# Fitting a nanobody to ribosomal protein uL18

Water competes for every charged group on a protein's surface, so a binder that covers oily side chains must also accommodate their charged neighbors. This site on large ribosomal subunit protein uL18 posed just that problem, with leucines and a valine lying among acids and lysines across helices and a loop.

Target sequence: MIIKPSRNELRKKRHLRVRKKVFGTPERPRLNVYKSLKHIYAQIIDDTKGHTLVSASTLDPELRDVAKGANKQSAKLVGELIAKRALEKGIKDVVFDRGGYLYHGVVKELADAARQAGLNF

Starting nanobody: QVQLVESGGGLVQAGGSLRLSCTASGRTSSLRMMAWFRQAPGKERDRVSAIYFLSDLTWYHDSVKGRFTISRDNAKNTVYLQMNSLKPEDTAVYYCAASKFPAGNSAHGFDYWGQGTQVTVSS

Predicted structure:
Amino acid sequence: MIIKPSRNELRKKRHLRVRKKVFGTPERPRLNVYKSLKHIYAQIIDDTKGHTLVSASTLDPELRDVAKGANKQSAKLVGELIAKRALEKGIKDVVFDRGGYLYHGVVKELADAARQAGLNF
Amino acid sequence: QVQLVESGGGLVQAGGSLRLSCTASGRTSSLRMMAWFRQAPGKERDRVSAIYFLSDLTWYHDSVKGRFTISRDNAKNTVYLQMNSLKPEDTAVYYCAASKFPAGNSAHGFDYWGQGTQVTVSS
Repeated sequence: MIIKPSRNELRKKRHLRVRKKVFGTPERPRLNVYKSLKHIYAQIIDDTKGHTLVSASTLDPELRDVAKGANKQSAKLVGELIAKRALEKGIKDVVFDRGGYLYHGVVKELADAARQAGLNF
Repeated sequence: QVQLVESGGGLVQAGGSLRLSCTASGRTSSLRMMAWFRQAPGKERDRVSAIYFLSDLTWYHDSVKGRFTISRDNAKNTVYLQMNSLKPEDTAVYYCAASKFPAGNSAHGFDYWGQGTQVTVSS
């Protein structure tokens, strides 16, 4: 007799493989990037509590007068600001989550600026 | 620890031009932006222009847009404000400011300040 995995067992296995991802802890929280049509958002998240520790975006008063659009120049500004806010809370070590985007362009520029401003990842 | 020194202020007739300079010294590699603020008697210190080092973006207050130009000489750690078509309303003490991070229009967001240089525009 041949025993086949059920469709539900195969679905659960696919789900577990899809769930492989970067995980943020209090000691190394997750730096996540989200990009809309007009804006760029960064968050640093403690995944053990589902809790955002700091955030920064092109909508922040520090940036909104100069950050026009979801482009590389704006990404640099957001990267610098998220790093400032993280460092003010004593967060230096993060794990980077590219949010399902490729690591180039806007996402890369944000990450590079955050590193240059003092975040470690 | 950064020191900022302004120069280039003075008395000029309306319609004239001046160029302000701000030279940064000390641990300047941490700086990410510089800005010019101005303060007229009895008024608050307002941001006039800014330059963001990593993004190369520049910003101008609407009252000076088209007349003032901010620029940077990285080799000399110097930022300039070219002020053309000066008006009596531009009369103020001009301050150079610098920050380790991007800042907005509030003076509170800037880490380092110069002593100021007087600009007086006569009619």

A script made one edit per step, always on the running best. All structures and effects on binding described here were computed, not measured. Residues are numbered sequentially along each chain, not by an antibody scheme, and CDR1, CDR2 and CDR3 are the nanobody's binding loops.

## Step 1: Y52L

The binder's Y52, in CDR2, rested against the target's V66 and L77, and this edit replaced it with leucine. Put simply, Y52L was predicted to make the binder stick far less tightly. The variant could not be placed reliably on the target. Leucine kept the oily character, but may have lacked the ring's reach and flat face.

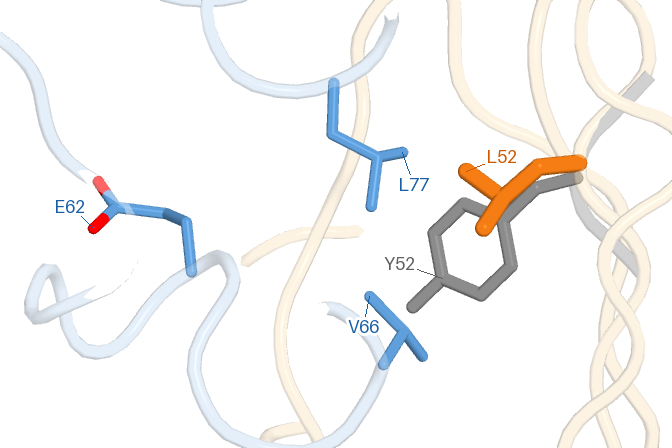
Y52L, with the old side chain in gray, the new one in orange and target residues E62, V66 and L77 in blue. Here and below, any dashes link polar atoms that lie close in one sampled model; the text goes by what most predictions agree on, which may be fewer bonds.

## Step 2: Y52K

The same tyrosine, lying against the target's V66 and L77, became lysine. In the predictions, the Y52K variant performed far worse than the running best. No dependable arrangement of the complex emerged. A plausible cost was putting a flexible, charged chain where a ring had covered nonpolar surface.

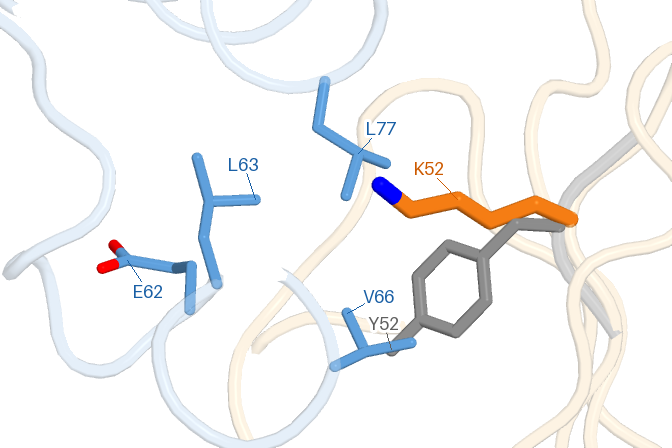
Y52K laid onto the earlier design's pose, with target residues E62, L63, V66 and L77.

## Step 3: M34V

The binder's M34, in CDR1, had no lasting contact with the target and was changed to the shorter, branched valine. The outcome of M34V was a predicted gain in binding, and the edit was carried forward. V34 made no steady contact either, while the binder's R32 stopped pressing against the target's E80. The contacts did not explain the gain, though valine may have altered how the loop was supported.

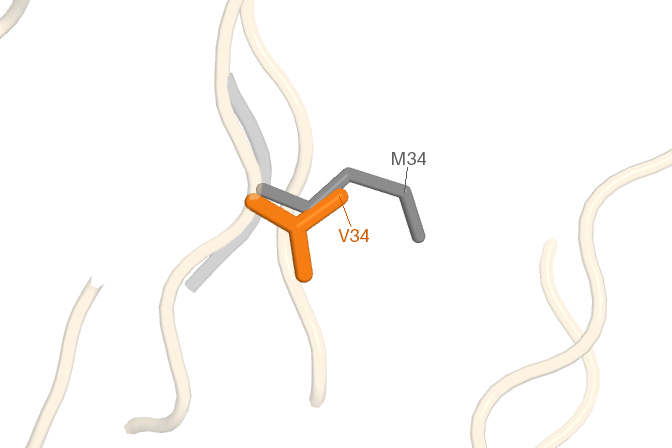
M34V, with no target residue close enough to be drawn.

## Step 4: P102Y

In CDR3, the binder's P102 nestled against the target's L63, L77 and E80. The edit substituted tyrosine. In short, P102Y left the binder with a far weaker predicted hold on the target, and its position became uncertain. Tyrosine may have been too bulky for this spot, or the loop may have needed proline's restricted backbone.

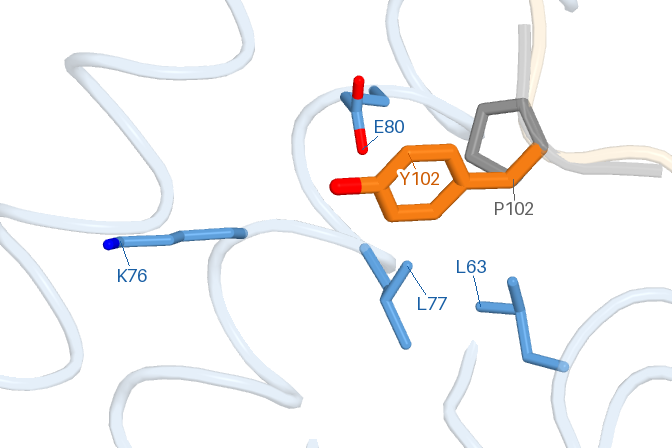
P102Y laid onto the earlier design's pose, with target residues L63, K76, L77 and E80.

## Step 5: S55A

The binder's S55, in CDR2, touched the target's Q73 and formed a backbone hydrogen bond with it. Changing it to alanine removed the hydroxyl. The S55A variant was predicted to perform better than the running best, and took its place. A55 kept those interactions and also reached the target's L77. A methyl group probably suited that leucine better than a polar hydroxyl did.

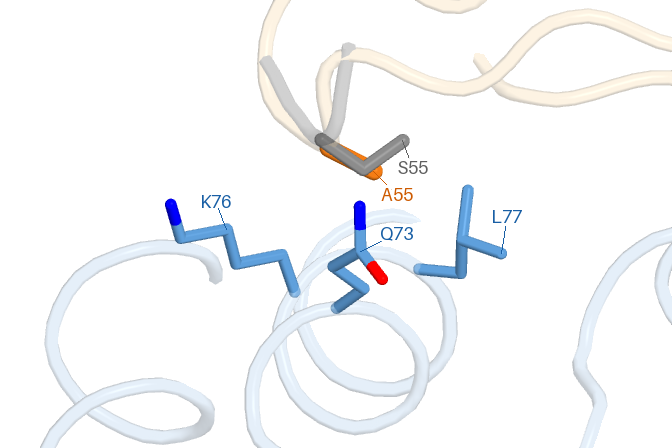
S55A, with target residues Q73, K76 and L77.

## Step 6: N105H

The binder's N105, in CDR3, hydrogen-bonded to D65 in the target's loop and was replaced by histidine. The outcome was no real change in predicted binding, so asparagine stayed. H105 also hydrogen-bonded to D65. Both side chains can donate a hydrogen bond to a carboxylate, which likely made them interchangeable here.

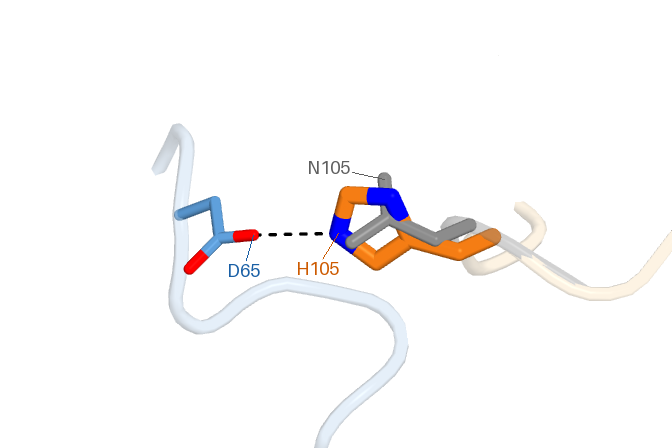
N105H, with target residue D65.

## Step 7: A103K

The binder's A103, in CDR3, only grazed the target's E62. The edit put a lysine there. Put simply, A103K made the modelled binder stick far less tightly. No trustworthy placement was found, leaving the cause open. Lysine might have paired with E62, but its length could have crowded the interface, or its charge been repelled by the target's nearby K84.

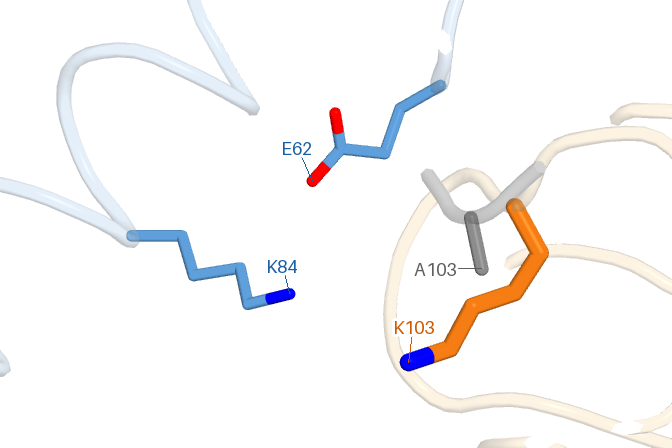
A103K, with target residues E62 and K84.

## Step 8: L57A

In CDR2, the binder's L57 leaned on the target's V66 and Q73, and was trimmed to alanine. Against the target, the L57A variant was predicted to perform far worse than the running best. A57 still met Q73 but no longer reached V66, and the binder's A55 lost its snug fit against Q73. Leucine's length apparently served both to cover V66 and to seat the loop.

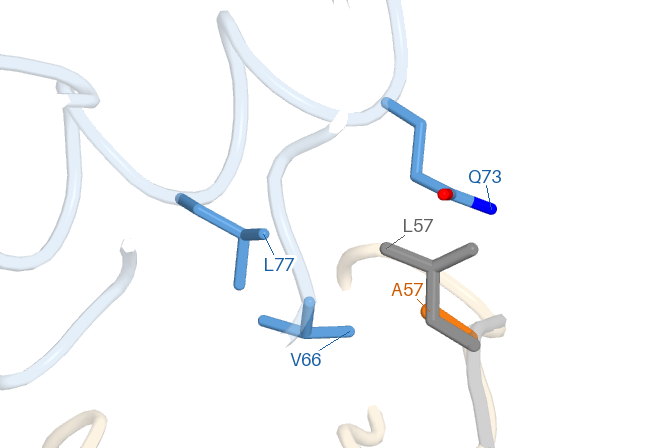
L57A, with target residues V66, Q73 and L77.

## Step 9: M33A

The binder's M33, a CDR1 residue with no persistent target contact, was shortened to alanine. The outcome was a large loss of predicted binding.

A33 had no steady contact either, but the interface shifted. The binder's R47 gained a salt bridge to the target's D65, and its L57 and W59 reached the target's L77 and V66, respectively. Meanwhile its P102 slipped off the target's L63. Methionine may have braced the loops, a role the added contacts could not replace.

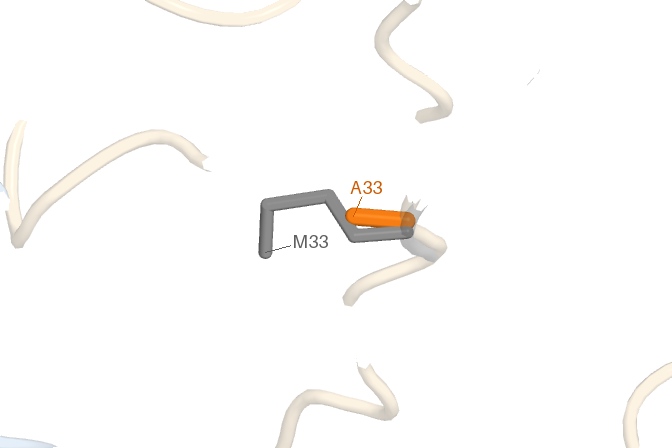
M33A, with no target residue near enough to be shown.

## Step 10: R32S

The binder's R32, in CDR1, formed a salt bridge with the target's E80 and a hydrogen bond to the backbone of the target's Q116. It was exchanged for serine. Put simply, R32S was predicted to make the binder stick more tightly, and it joined M34V and S55A in the running best.

S32 only hydrogen-bonded to E80. Exposed salt bridges often yield little once the costs of shedding water and immobilizing a long side chain are paid, so serine may have engaged E80 more cheaply.

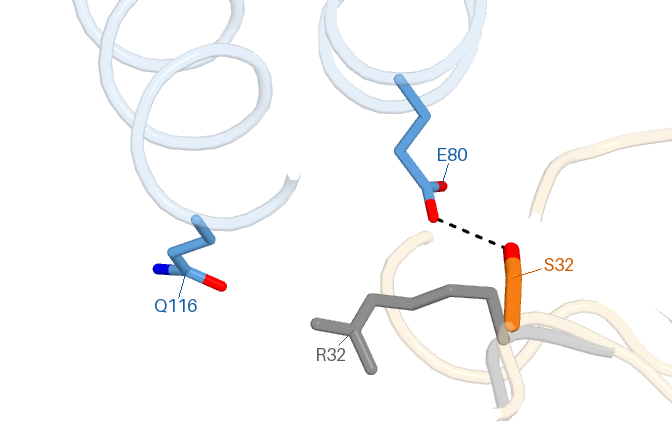
R32S, with target residues E80 and Q116.

## Step 11: D56Q

The binder's D56, in CDR2, made a backbone hydrogen bond to the target's Q73, and became the longer, neutral glutamine. In the predictions, the D56Q variant performed on par with the running best, and it was not kept. Q56 merely brushed Q73. Either the charge and the bond mattered little, or their loss was offset in a way the contacts did not show.

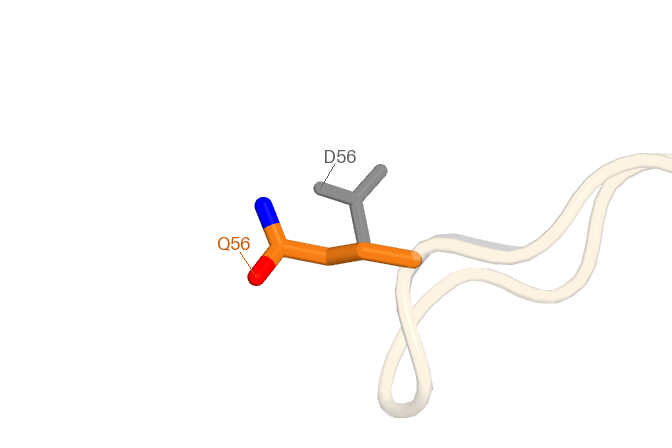
D56Q, with no target residue close enough to appear.

## Step 12: W59Y

The binder's W59, in CDR2, lay against the target's D65 and was swapped for tyrosine. The outcome was essentially unchanged predicted binding, so tryptophan remained. Y59 touched the target's V66 as well as D65, and the binder's L57 reached the target's L77. Either aromatic side chain seemed adequate, and the extra contacts brought no evident benefit.

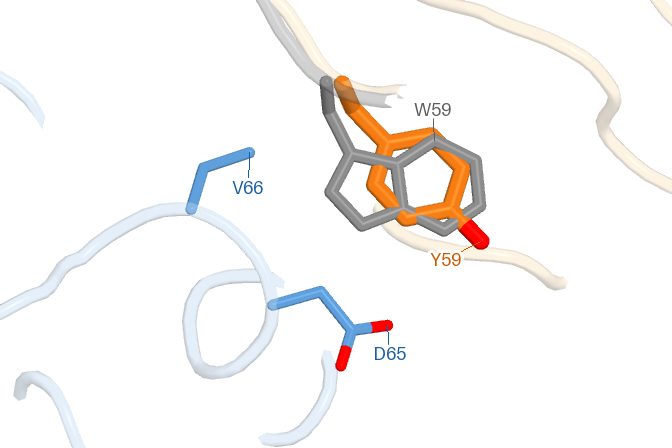
W59Y, with target residues D65 and V66.

## Step 13: N105F

The binder's N105, the hydrogen-bond partner of the target's D65, was now changed to phenylalanine. In short, N105F loosened the binder's predicted grip. F105 sat against D65 without a hydrogen bond. Since histidine's ring had been tolerated, the likely fault was covering a carboxylate while offering it no polar partner.

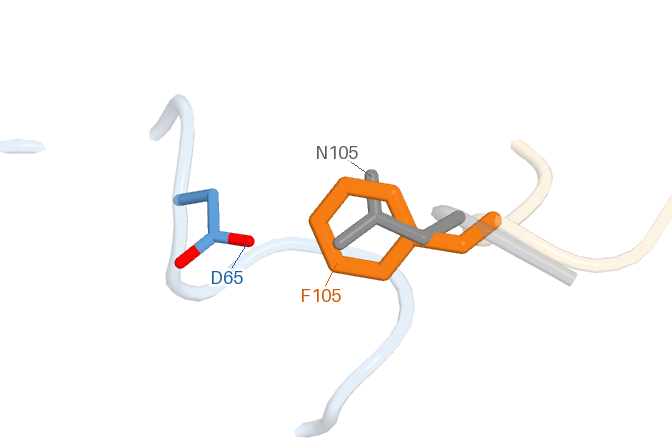
N105F, with target residue D65.

## Step 14: Y52M

The binder's Y52, still against the target's V66 and L77, was replaced by methionine. The Y52M variant was computed to perform far worse than the running best. M52 touched the same residues, but the binder's L57 lost contact with V66. Together with the leucine and lysine results, this suggested that tyrosine's rigid ring, or perhaps its hydroxyl, helped organize the patch.

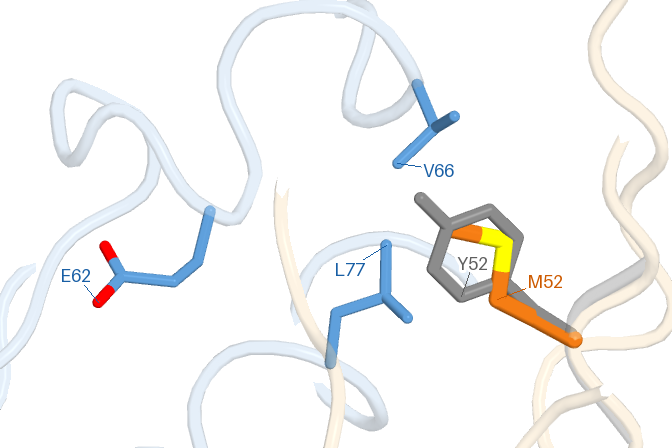
Y52M, with target residues E62, V66 and L77.

## Step 15: L57W

The binder's L57, in contact with the target's V66 and Q73, was enlarged to tryptophan. The outcome was a loss of predicted binding, and leucine stayed.

W57 kept those neighbors and added the target's L77. The binder's L54 left the target's K76 and met Q116 and A117, while its A55 met K76 but lost the backbone hydrogen bond to Q73. The binder's Y52 also came away from V66. The large ring probably pushed CDR2 out of its earlier fit.

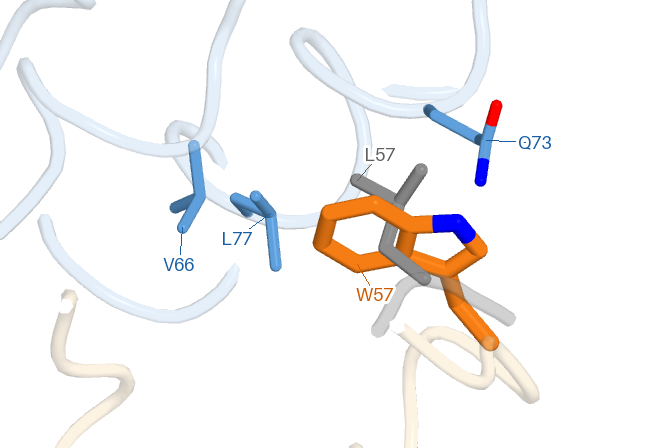
L57W, with target residues V66, Q73 and L77.

## The final design and what the target wants

The best design was R32S/M34V/S55A, which was predicted to bind far better than the starting nanobody and had a confidently modelled interface.

Final sequence: QVQLVESGGGLVQAGGSLRLSCTASGRTSSLSMVAWFRQAPGKERDRVSAIYFLADLTWYHDSVKGRFTISRDNAKNTVYLQMNSLKPEDTAVYYCAASKFPAGNSAHGFDYWGQGTQVTVSS

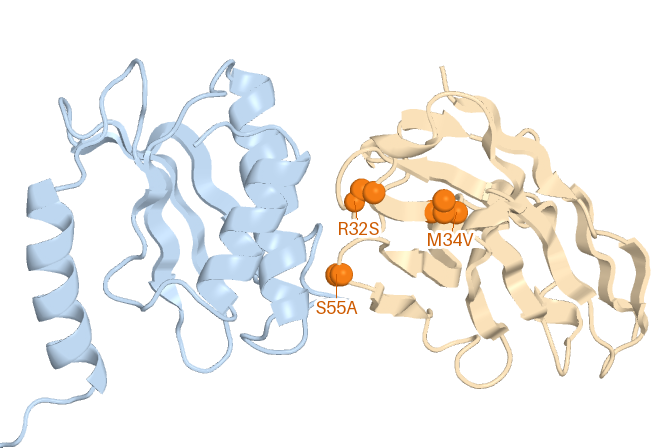
The final complex, with the target in pale blue, the binder in pale orange and the side chains that differ from the start as orange spheres.

The predictions favored a closely fitted cover for the target's nonpolar L63, V66 and L77, supplied by the binder's Y52, A55, L57 and P102. Position 52 needed tyrosine among the residues tried, and alanine beat serine at 55. Leucine at 57 outdid both a smaller and a larger side chain, and compact proline outdid tyrosine at 102. The binder's L54, against the target's K76, E80 and A113, and its F101, against K84, extended the interface but were never varied.

Around that center, the predictions favored neutral hydrogen-bond donors facing the target's acids: serine at binder position 32 for E80, and asparagine or histidine at 105 for D65. Backbone hydrogen bonds tied CDR2 to the target's Q73. Binder position 56 accepted aspartate or glutamine, and 59 accepted tryptophan or tyrosine. Away from direct contact, methionine was preferred at 33 and valine at 34.

The changes to avoid in the binder, by these predictions, were lysine at 52 or 103, leucine or methionine at 52, extra bulk at 57 or 102, a nonpolar ring at 105, and trimming 33 or 57 to alanine. Added contacts alone were a poor guide, particularly when they came at the expense of the fit over the nonpolar patch.